Editing a minibinder against a tautomerase, one trial at a time

The target is a tautomerase, possibly one domain of a longer protein, and the binder is a minibinder of 63 residues.

Target sequence: MDRWGHWHRHITTDLVQTTRRVAMPYVNVRILKGRSREQKAQLVDVITTALADICNAPVAGTHVVIDEVDRENWAVAGQLVADRDG

Starting design: MSKEEFDNDDKWVFLKLTAPDEEGGSPPLEMSIREEADSEEGVEAIRRALIVIFRLALKILSQ

The two are predicted to dock like this:
């Protein structure tokens, strides 16, 4: 059963101090390759909108980068995703 | 470590959230956000936003 609470328990916070703050939200999304351009466009839109609505982040300054990773380049428990049947 | 509490308005926050996959435990999605927060309330807002975004992302990506 996939509940939002399960995802919440995996959140980690790392604080990176800099000498000068820059007010530009940056979101990195790492996913397995295979999603459509339309899905990716929808994703970046909901990310930007949520940051604006919840954090008052400026839409114009919000960066979203999608890193698509081939199944041959992602491994879990020592096994490539490309080699798994499921 | 005994240190006095500091209120620092120039914090950069990095939050990362990964989704457990189906069987086998492979995460199908990893998201991280880098945003400046100048208060505990700002950090909490960023955390809430990430959770909302992650939920919506899983829905979009599962179609």
């Amino acid at each position: 059963m996939d509940r939002w609470g399960h995802w919440h328990r995996h959140i980690t916070t790392d604080l990176v101090q800099t000498t000068r703050r820059v007010a530009m939200p940056y979101v990195n999304v790492r996913i397995l390759k295979g999603r459509s351009r339309e899905q990716k466009a929808q994703l970046v839109d909901v990310i930007t909108t949520a940051l604006a609505d919840i954090c008052n982040a400026p839409v114009a300054g919000t960066h979203v980068v999608i890193d698509e990773v081939d199944r041959e380049n992602w491994a879990v428990a020592g096994q490539l995703v490309a080699d798994r049947d499921g | 470590m005994s240190k006095e509490e500091f209120d620092n308005d120039d914090k950069w926050v990095f939050l990362k959230l990964t989704a457990p996959d189906e069987e086998g435990g492979s995460p199908p999605l990893e998201m991280s956000i880098r945003e400046e927060a100048d208060s505990e309330e700002g950090v909490e807002a960023i955390r809430r936003a990430l959770i909302v975004i992650f939920r919506l992302a899983l829905k979009i990506l599962s179609q």

No binding measurement stands behind what follows; the structures and the outcomes alike are computed predictions.

Trial 1 made the edit R34N in the binder's second strand. R34 shared a backbone-to-backbone hydrogen bond with the target's Y26. Asparagine is shorter than arginine and carries no charge. The variant is expected to be a weaker binder, so the starting design stayed on as the incumbent. The model gave no clear placement for the variant, so the contacts of N34 cannot be read. Since R34 was seen to touch the target only through its backbone, the contacts do not explain why its side chain should matter.

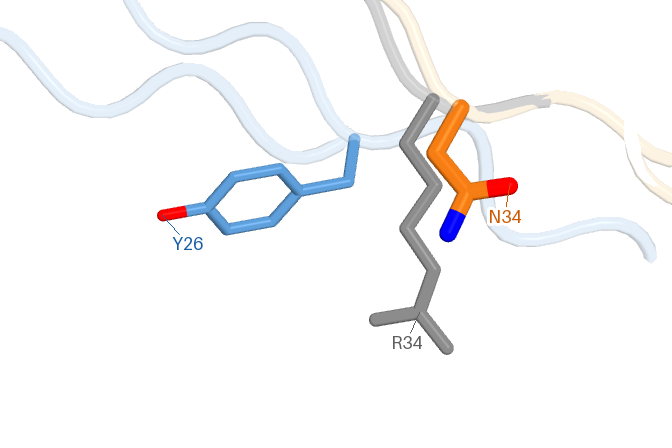
Close-up of R34N with the target's Y26, the old side chain in gray, the new one in orange and the target in blue. In every panel, a dashed line is a polar contact in that particular model; the description keeps to bonds found in a majority of the models.

Trial 2 made the edit L61K, near the end of the binder's first helix. L61 lay against the target's I31 and R35, and its backbone also hydrogen-bonded to R35. Lysine replaces an apolar side chain with a long, positively charged one. The variant is far less likely to bind, by the model, and the incumbent was kept. No trustworthy position came out for K61. A likely reason is charge: lysine would sit beside an apolar isoleucine and an arginine that is itself positive.

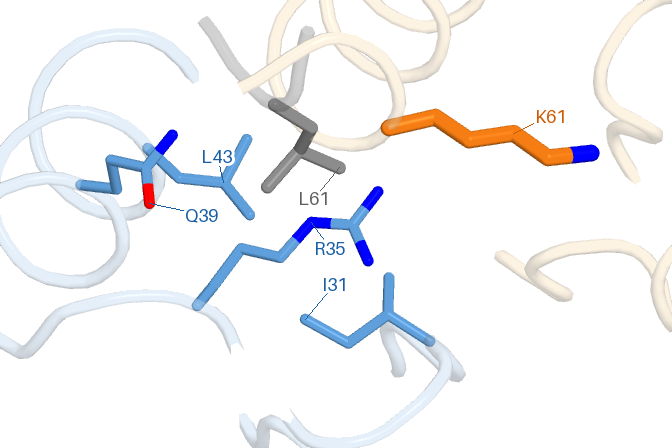
Close-up of L61K, the variant laid onto the earlier design's pose, with the target's I31, R35, Q39 and L43.

Trial 3 returned to the second strand with the edit M31Q. M31 rested against the target's V29 and I47, both apolar. Glutamine is similar in length to methionine but polar. This edit is expected to reduce affinity greatly, and the incumbent did not change. Again the model could not settle on a placement, so there are no new contacts to compare. The polar end of glutamine was probably a poor partner for valine and isoleucine.

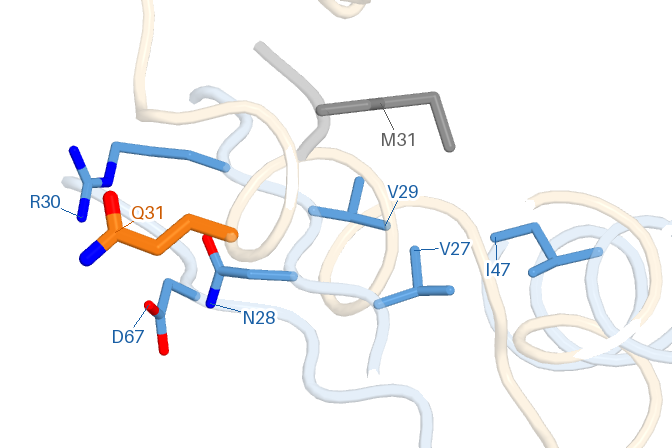
Close-up of M31Q, the variant laid onto the earlier design's pose, with the target's V27, N28, V29, R30, I47 and D67.

Trial 4 made the edit G42Q in the first helix. G42 had no lasting contact with the target. Glutamine adds a polar side chain where glycine has none. The variant is expected to be a stronger binder, and G42Q was carried forward in a new incumbent. The binder settled in a somewhat different position, yet Q42 made no lasting contact either, so the contacts do not explain the gain. Glycine is a weak helix former, and a steadier helix is one possible reason.

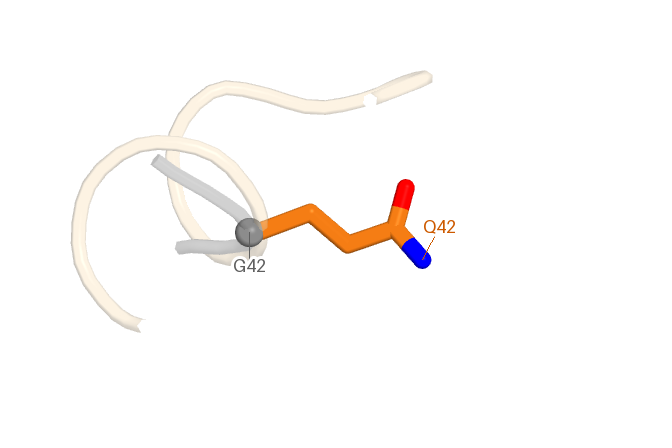
Close-up of G42Q, with no target residue close enough to be drawn.

Trial 5 made the edit I33S, two residues along the second strand from M31. I33 sat against the target's V27 and L51. Serine is much smaller, and polar. By the model, the variant is far less likely to bind, and the incumbent held its place. No reliable pose was found for S33. Serine probably offered too little apolar surface to replace what isoleucine gave to valine and leucine.

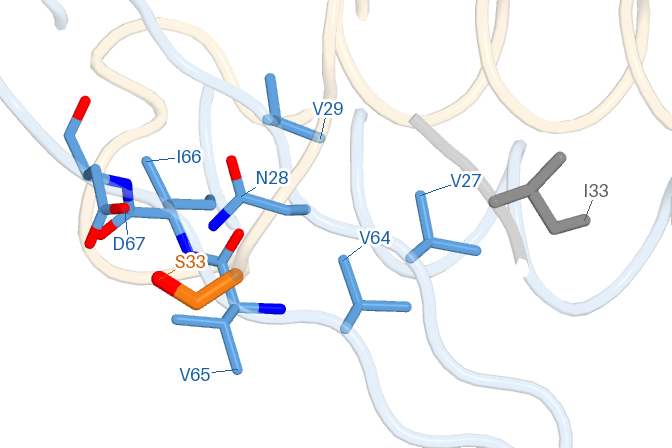
Close-up of I33S, the variant laid onto the earlier design's pose, with the target's V27, N28, V29, V64, V65, I66 and D67.

Trial 6 combined two edits, E23S in a loop and R47H in the first helix. Neither E23 nor R47 had a lasting contact with the target. The pair is expected to leave affinity about where it was, so the incumbent stayed. The pose moved, but S23 and H47 were as free of the target as the residues they replaced. With nothing touching before or after, a flat result is unsurprising.

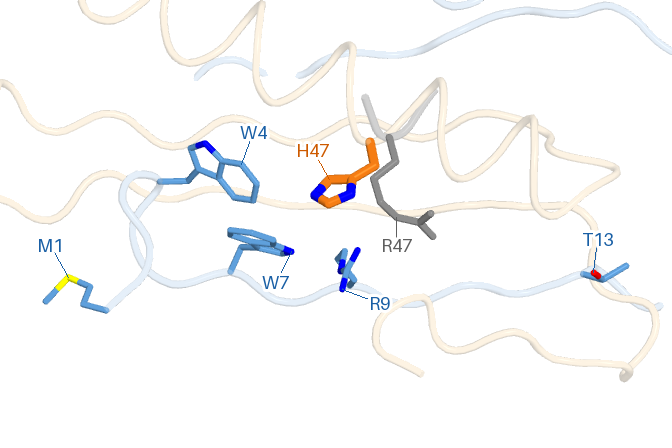
Close-up of R47H with the target's M1, W4, W7, R9 and T13.

Trial 7 made the edit A45F, also in the first helix. A45 only grazed the target's I54 and C55. Phenylalanine is far larger, and aromatic. Predicted affinity was essentially unchanged, and the incumbent remained. F45 still only grazed the same two residues. Around it, the binder's I60 picked up the target's L43 but let go of Q39, and the binder's I46 lost C55. The added bulk apparently found no extra surface to cover.

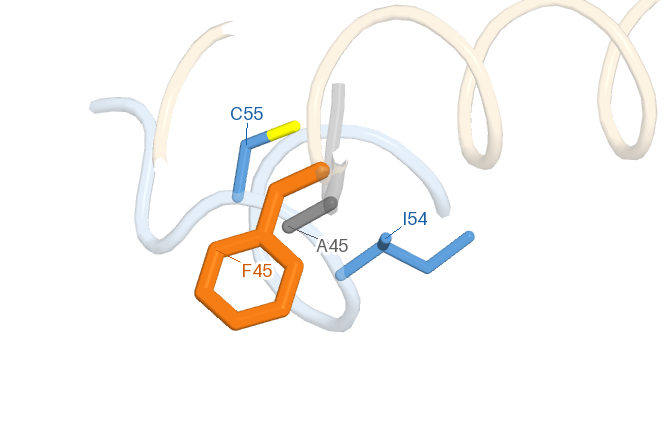
Close-up of A45F with the target's I54 and C55.

Trial 8 made the edit E35A in the second strand. E35 lay against the target's P25. Alanine is small and uncharged. The variant is more likely to bind, by the model, and it became the incumbent, carrying E35A along with G42Q. A35 kept its place against P25. As the pose moved, the binder's E36 gained a backbone-to-backbone hydrogen bond with A23, and A45 came to rest on C55. A small apolar side chain may simply suit proline better than a charged one.

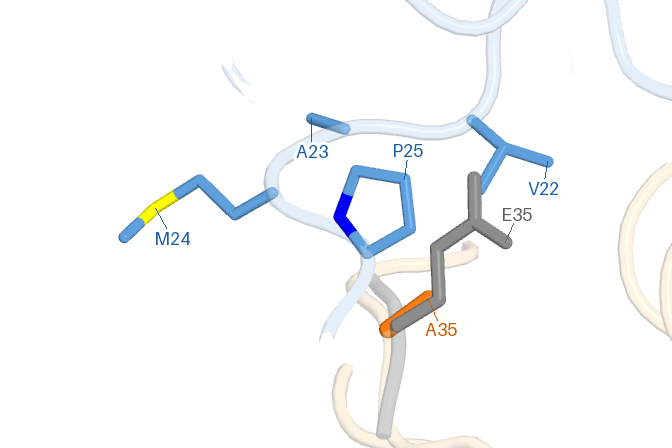
Close-up of E35A, the old binder laid onto the new pose, with the target's V22, A23, M24 and P25.

Trial 9 made the edit S32T, again in the second strand. S32 held a backbone-to-backbone hydrogen bond with the target's N28. Threonine adds one methyl group and stays polar. The variant is expected neither to enhance nor to reduce affinity by much, so the incumbent was retained. Despite a shift in pose, T32 kept the same hydrogen bond. That bond runs through the backbone, which probably explains why so small a change in side chain mattered little.

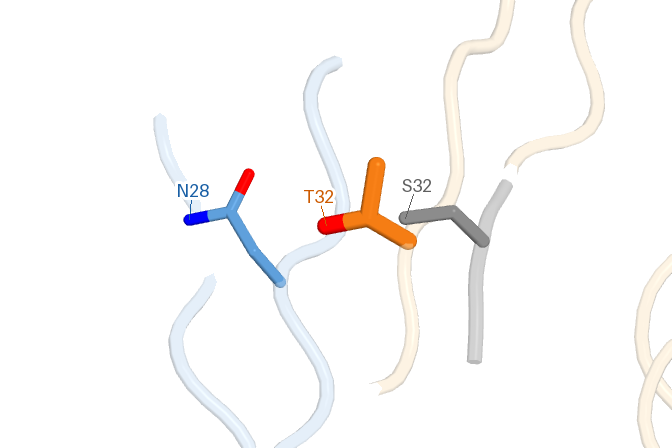
Close-up of S32T with the target's N28.

Trial 10 paired F6M, in a loop, with S32E. F6 had no lasting contact with the target, while S32 had its backbone bond to N28. Glutamate is larger than serine and negatively charged. Together the edits are expected to make a binder of about equal strength, and the incumbent stayed. M6 remained clear of the target. E32 kept the backbone bond and also leaned on N28, but this extra contact brought no visible benefit. The two edits were not tested apart.

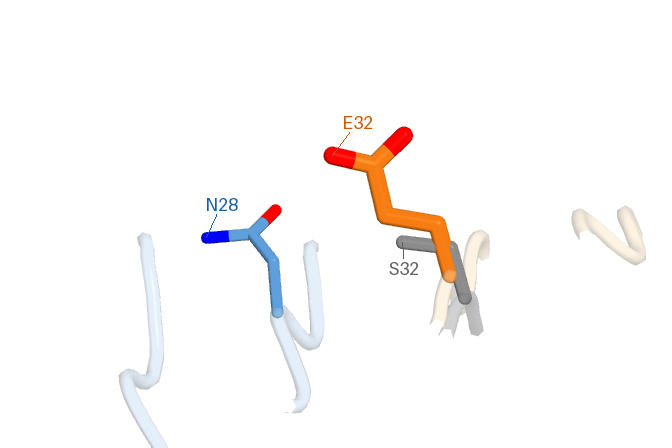
Close-up of S32E with the target's N28.

Trial 11 made the edit I33V, at the position where serine had been tried. I33 still sat against the target's V27 and L51. Valine is apolar like isoleucine, but one carbon smaller. The model saw no real difference in likely binding, and the incumbent was kept. V33 held on to V27 and lost L51. Staying apolar was probably enough here, even with some contact given up.

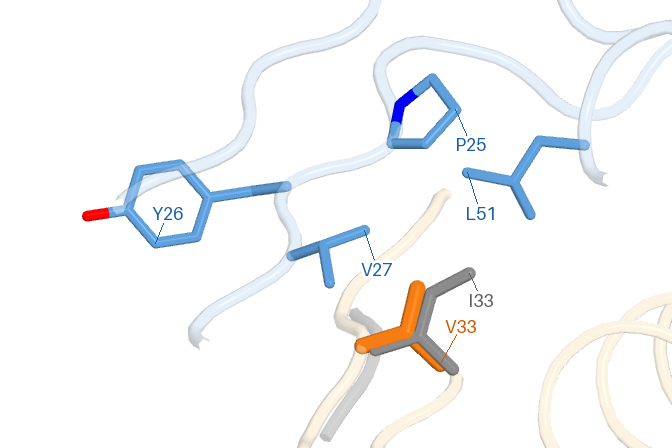
Close-up of I33V with the target's P25, Y26, V27 and L51.

Trial 12 made the edit P27G, in the loop before the second strand. P27 rested on the target's L32. Glycine has no side chain at all. The variant is expected to enhance affinity, so P27G joined E35A and G42Q in a new incumbent. G27 itself only brushed the target's L32 and R35, but the neighboring S26 gained a hydrogen bond from its backbone to R35. Removing the bulk of proline may have given the loop room to settle closer.

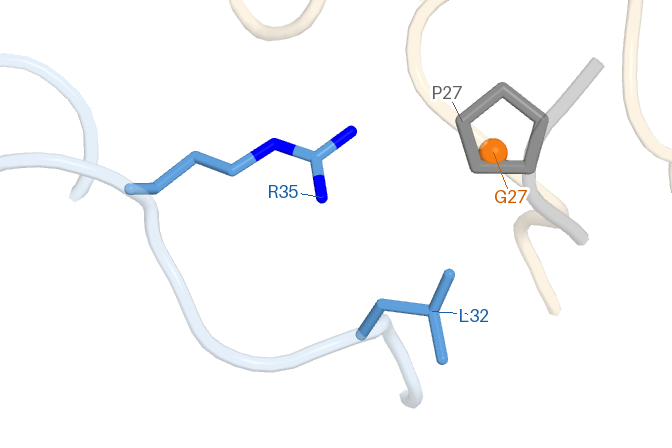
Close-up of P27G with the target's L32 and R35.

Trial 13 made the edit E40Y, near the start of the first helix. E40 had no lasting contact with the target. Tyrosine swaps a negative charge for a large aromatic ring. Predicted affinity stayed level, and so did the incumbent. Y40 did not reach the target either. Nearby, the binder's Q42 lost a side-chain hydrogen bond to the backbone of the target's R21, evidently without much cost.

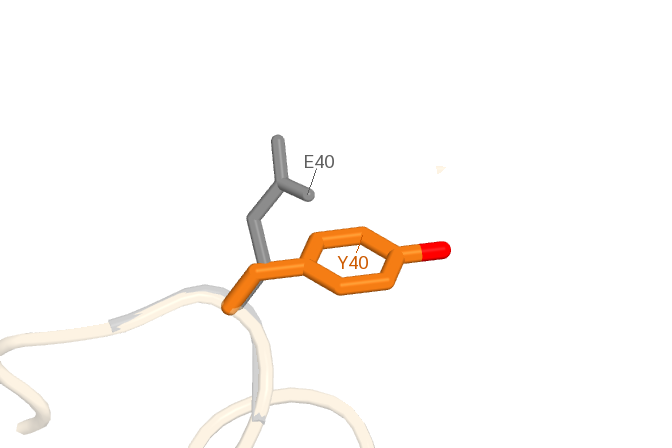
Close-up of E40Y, the old binder laid onto the new pose, with no target residue close enough to be drawn.

Trial 14 made the edit D10F in the binder's first strand. D10 had no lasting contact with the target. Phenylalanine is large, aromatic and uncharged. The variant is about as likely to bind as before, by the model, and the incumbent went on unchanged. F10 made no lasting contact. Two others disappeared: the binder's W12 no longer lay against M24, and Q42 lost its side-chain bond to the backbone of R20. Neither seems to have carried much weight.

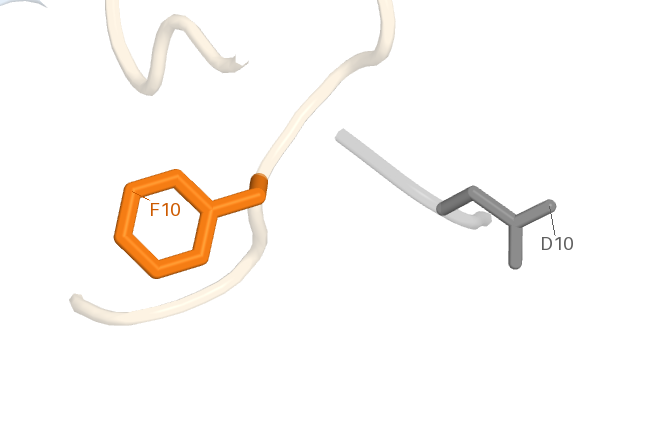
Close-up of D10F, the old binder laid onto the new pose, with no target residue close enough to be drawn.

Trial 15 combined A37V, in the second strand, with V52R, in the first helix. A37 had no lasting contact, and V52 lay against the target's I54. Arginine is long and positively charged where valine is short and apolar. The pair is expected to change affinity little, and the incumbent stayed. V37 now grazed V22, while R52 only grazed I54. The binder's I46 gained C55, and Q42 lost its bond to R20. Small gains may have offset small losses, but the edits cannot be judged singly.

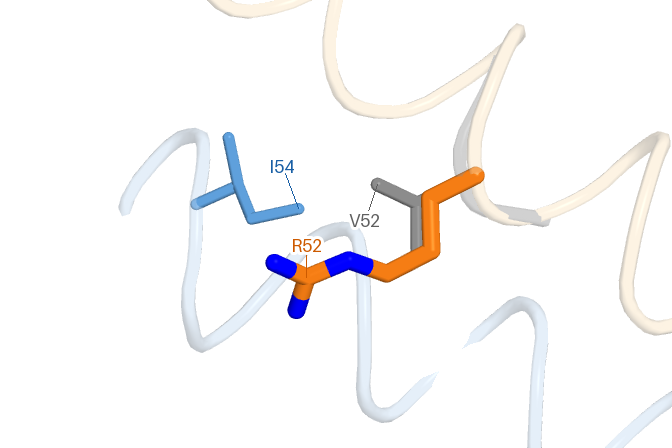
Close-up of V52R with the target's I54.

Trial 16 combined A35M, in the second strand, with S39D, in the loop that follows it. A35 lay against the target's P25, and S39 had no lasting contact. Methionine is a longer apolar side chain, and aspartate adds a negative charge. No clear change in binding is predicted, so the incumbent kept its place. M35 still rested on P25, and D39 stayed clear. The binder's Q42 exchanged the backbone of R20 for that of C55, I46 met C55 and F54 met W7, while E30 lost some of its contact with R30 and E36 lost its bond to A23. Gains and losses appear to have roughly canceled.

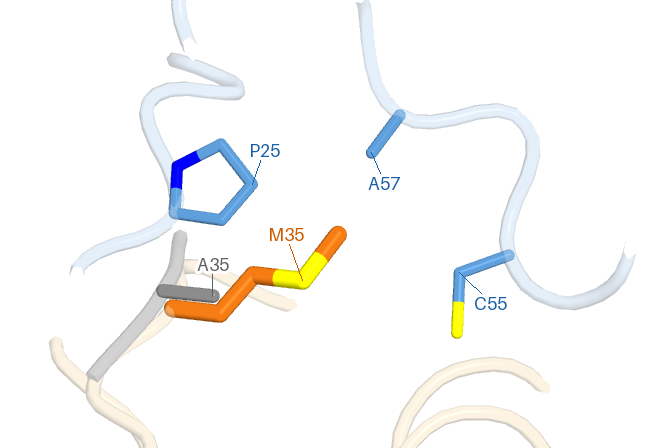
Close-up of A35M, the old binder laid onto the new pose, with the target's P25, C55 and A57.

Trial 17 made the edit E40S, at the helix position where tyrosine had been tried. E40 still had no lasting contact with the target. Serine is small and uncharged. The variant is expected to bind about as strongly as the incumbent, which was kept. S40 touched nothing for long, and Q42 again lost its side-chain bond, this time to R20. A position this far from the target probably has little direct say in binding.

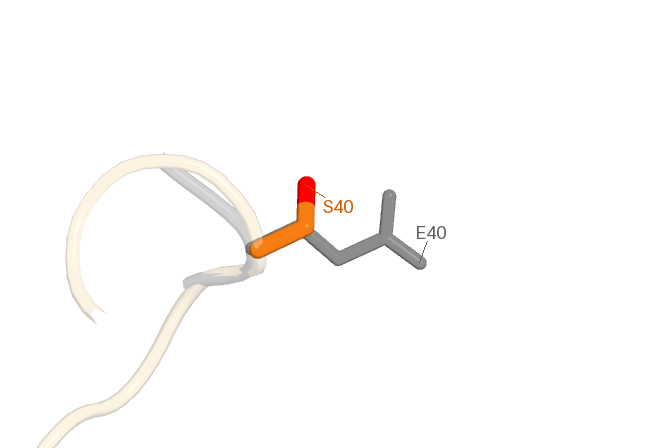
Close-up of E40S, the old binder laid onto the new pose, with no target residue close enough to be drawn.

Trial 18 combined W12N, in the first strand, with M31V, in the second. W12 lay against the target's M24, and M31 against V29. Asparagine is small and polar where tryptophan is large and aromatic; valine is shorter than methionine but still apolar. The pair is expected to be a stronger binder, and both edits were carried into a new incumbent. N12 had no lasting contact, V31 stayed on V29, and the binder's I33 lost L51. Contacts were given up rather than gained, so they do not explain the improvement, and neither edit can claim it alone.

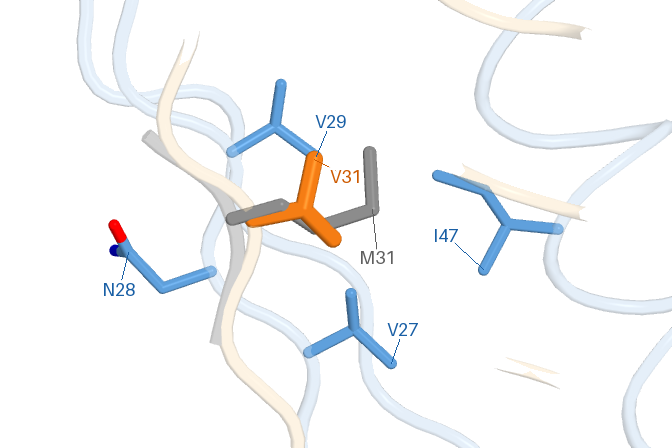
Close-up of M31V with the target's V27, N28, V29 and I47.

That incumbent is the best design overall. It carries W12N, P27G, M31V, E35A and G42Q, and is predicted to bind far better than the starting design, with a confidently modeled interface.

Final design: MSKEEFDNDDKNVFLKLTAPDEEGGSGPLEVSIRAEADSEEQVEAIRRALIVIFRLALKILSQ

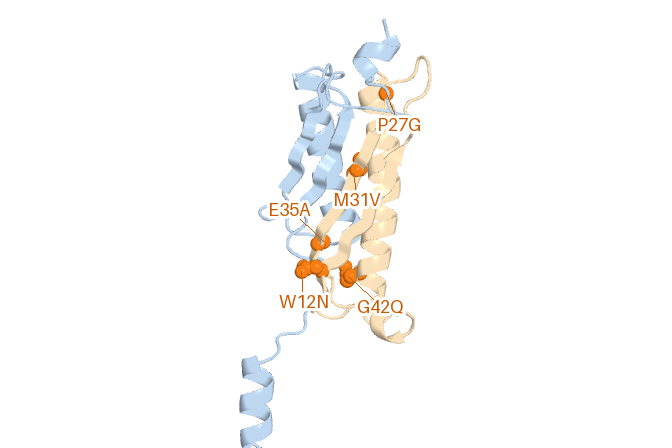
The whole final complex, with the target in pale blue, the binder in pale orange and the side chains that differ from the start as orange spheres.

What does this target want from a binder, as far as the predictions go? They favor a second strand that pairs with the target's edge through its backbone and turns apolar side chains toward it. Positions 31 and 33 are the clearest case. Glutamine at 31 and serine at 33 were each predicted to cost a great deal, while valine was tolerated at 33 and belonged to an improved pair at 31. Position 35, beside P25, favors small, uncharged alanine over glutamate; methionine, tried only alongside S39D, added nothing. Position 34 favors arginine over asparagine, for reasons the contacts leave open. Position 32 accepted serine and threonine, and glutamate too when paired with F6M.

On the first helix, position 61 favors leucine, and a positive charge there, next to R35, is best avoided. The final model also sets A49, V52, I53, L56 and I60 against a largely apolar stretch of the target, which suggests apolar side chains there. Only V52 was tested, and arginine at that position, together with A37V, made little difference. Glutamine is favored over glycine at 42, while phenylalanine gained nothing over alanine at 45.

In the loop before the second strand, glycine is favored over proline at 27. Tryptophan at 12 seems dispensable, though its replacement was tested only together with M31V. In the final model, the acidic residues D21 and E30 form salt bridges with the target's R84 and R30. Matching arginines with negative charge is therefore a sensible idea, but no trial tested it. Edits at 6, 10, 23, 40 and 47, which lie off the interface, changed little, so the predictions favor spending effort on the strand, the loop before it and the helix face that meets the target.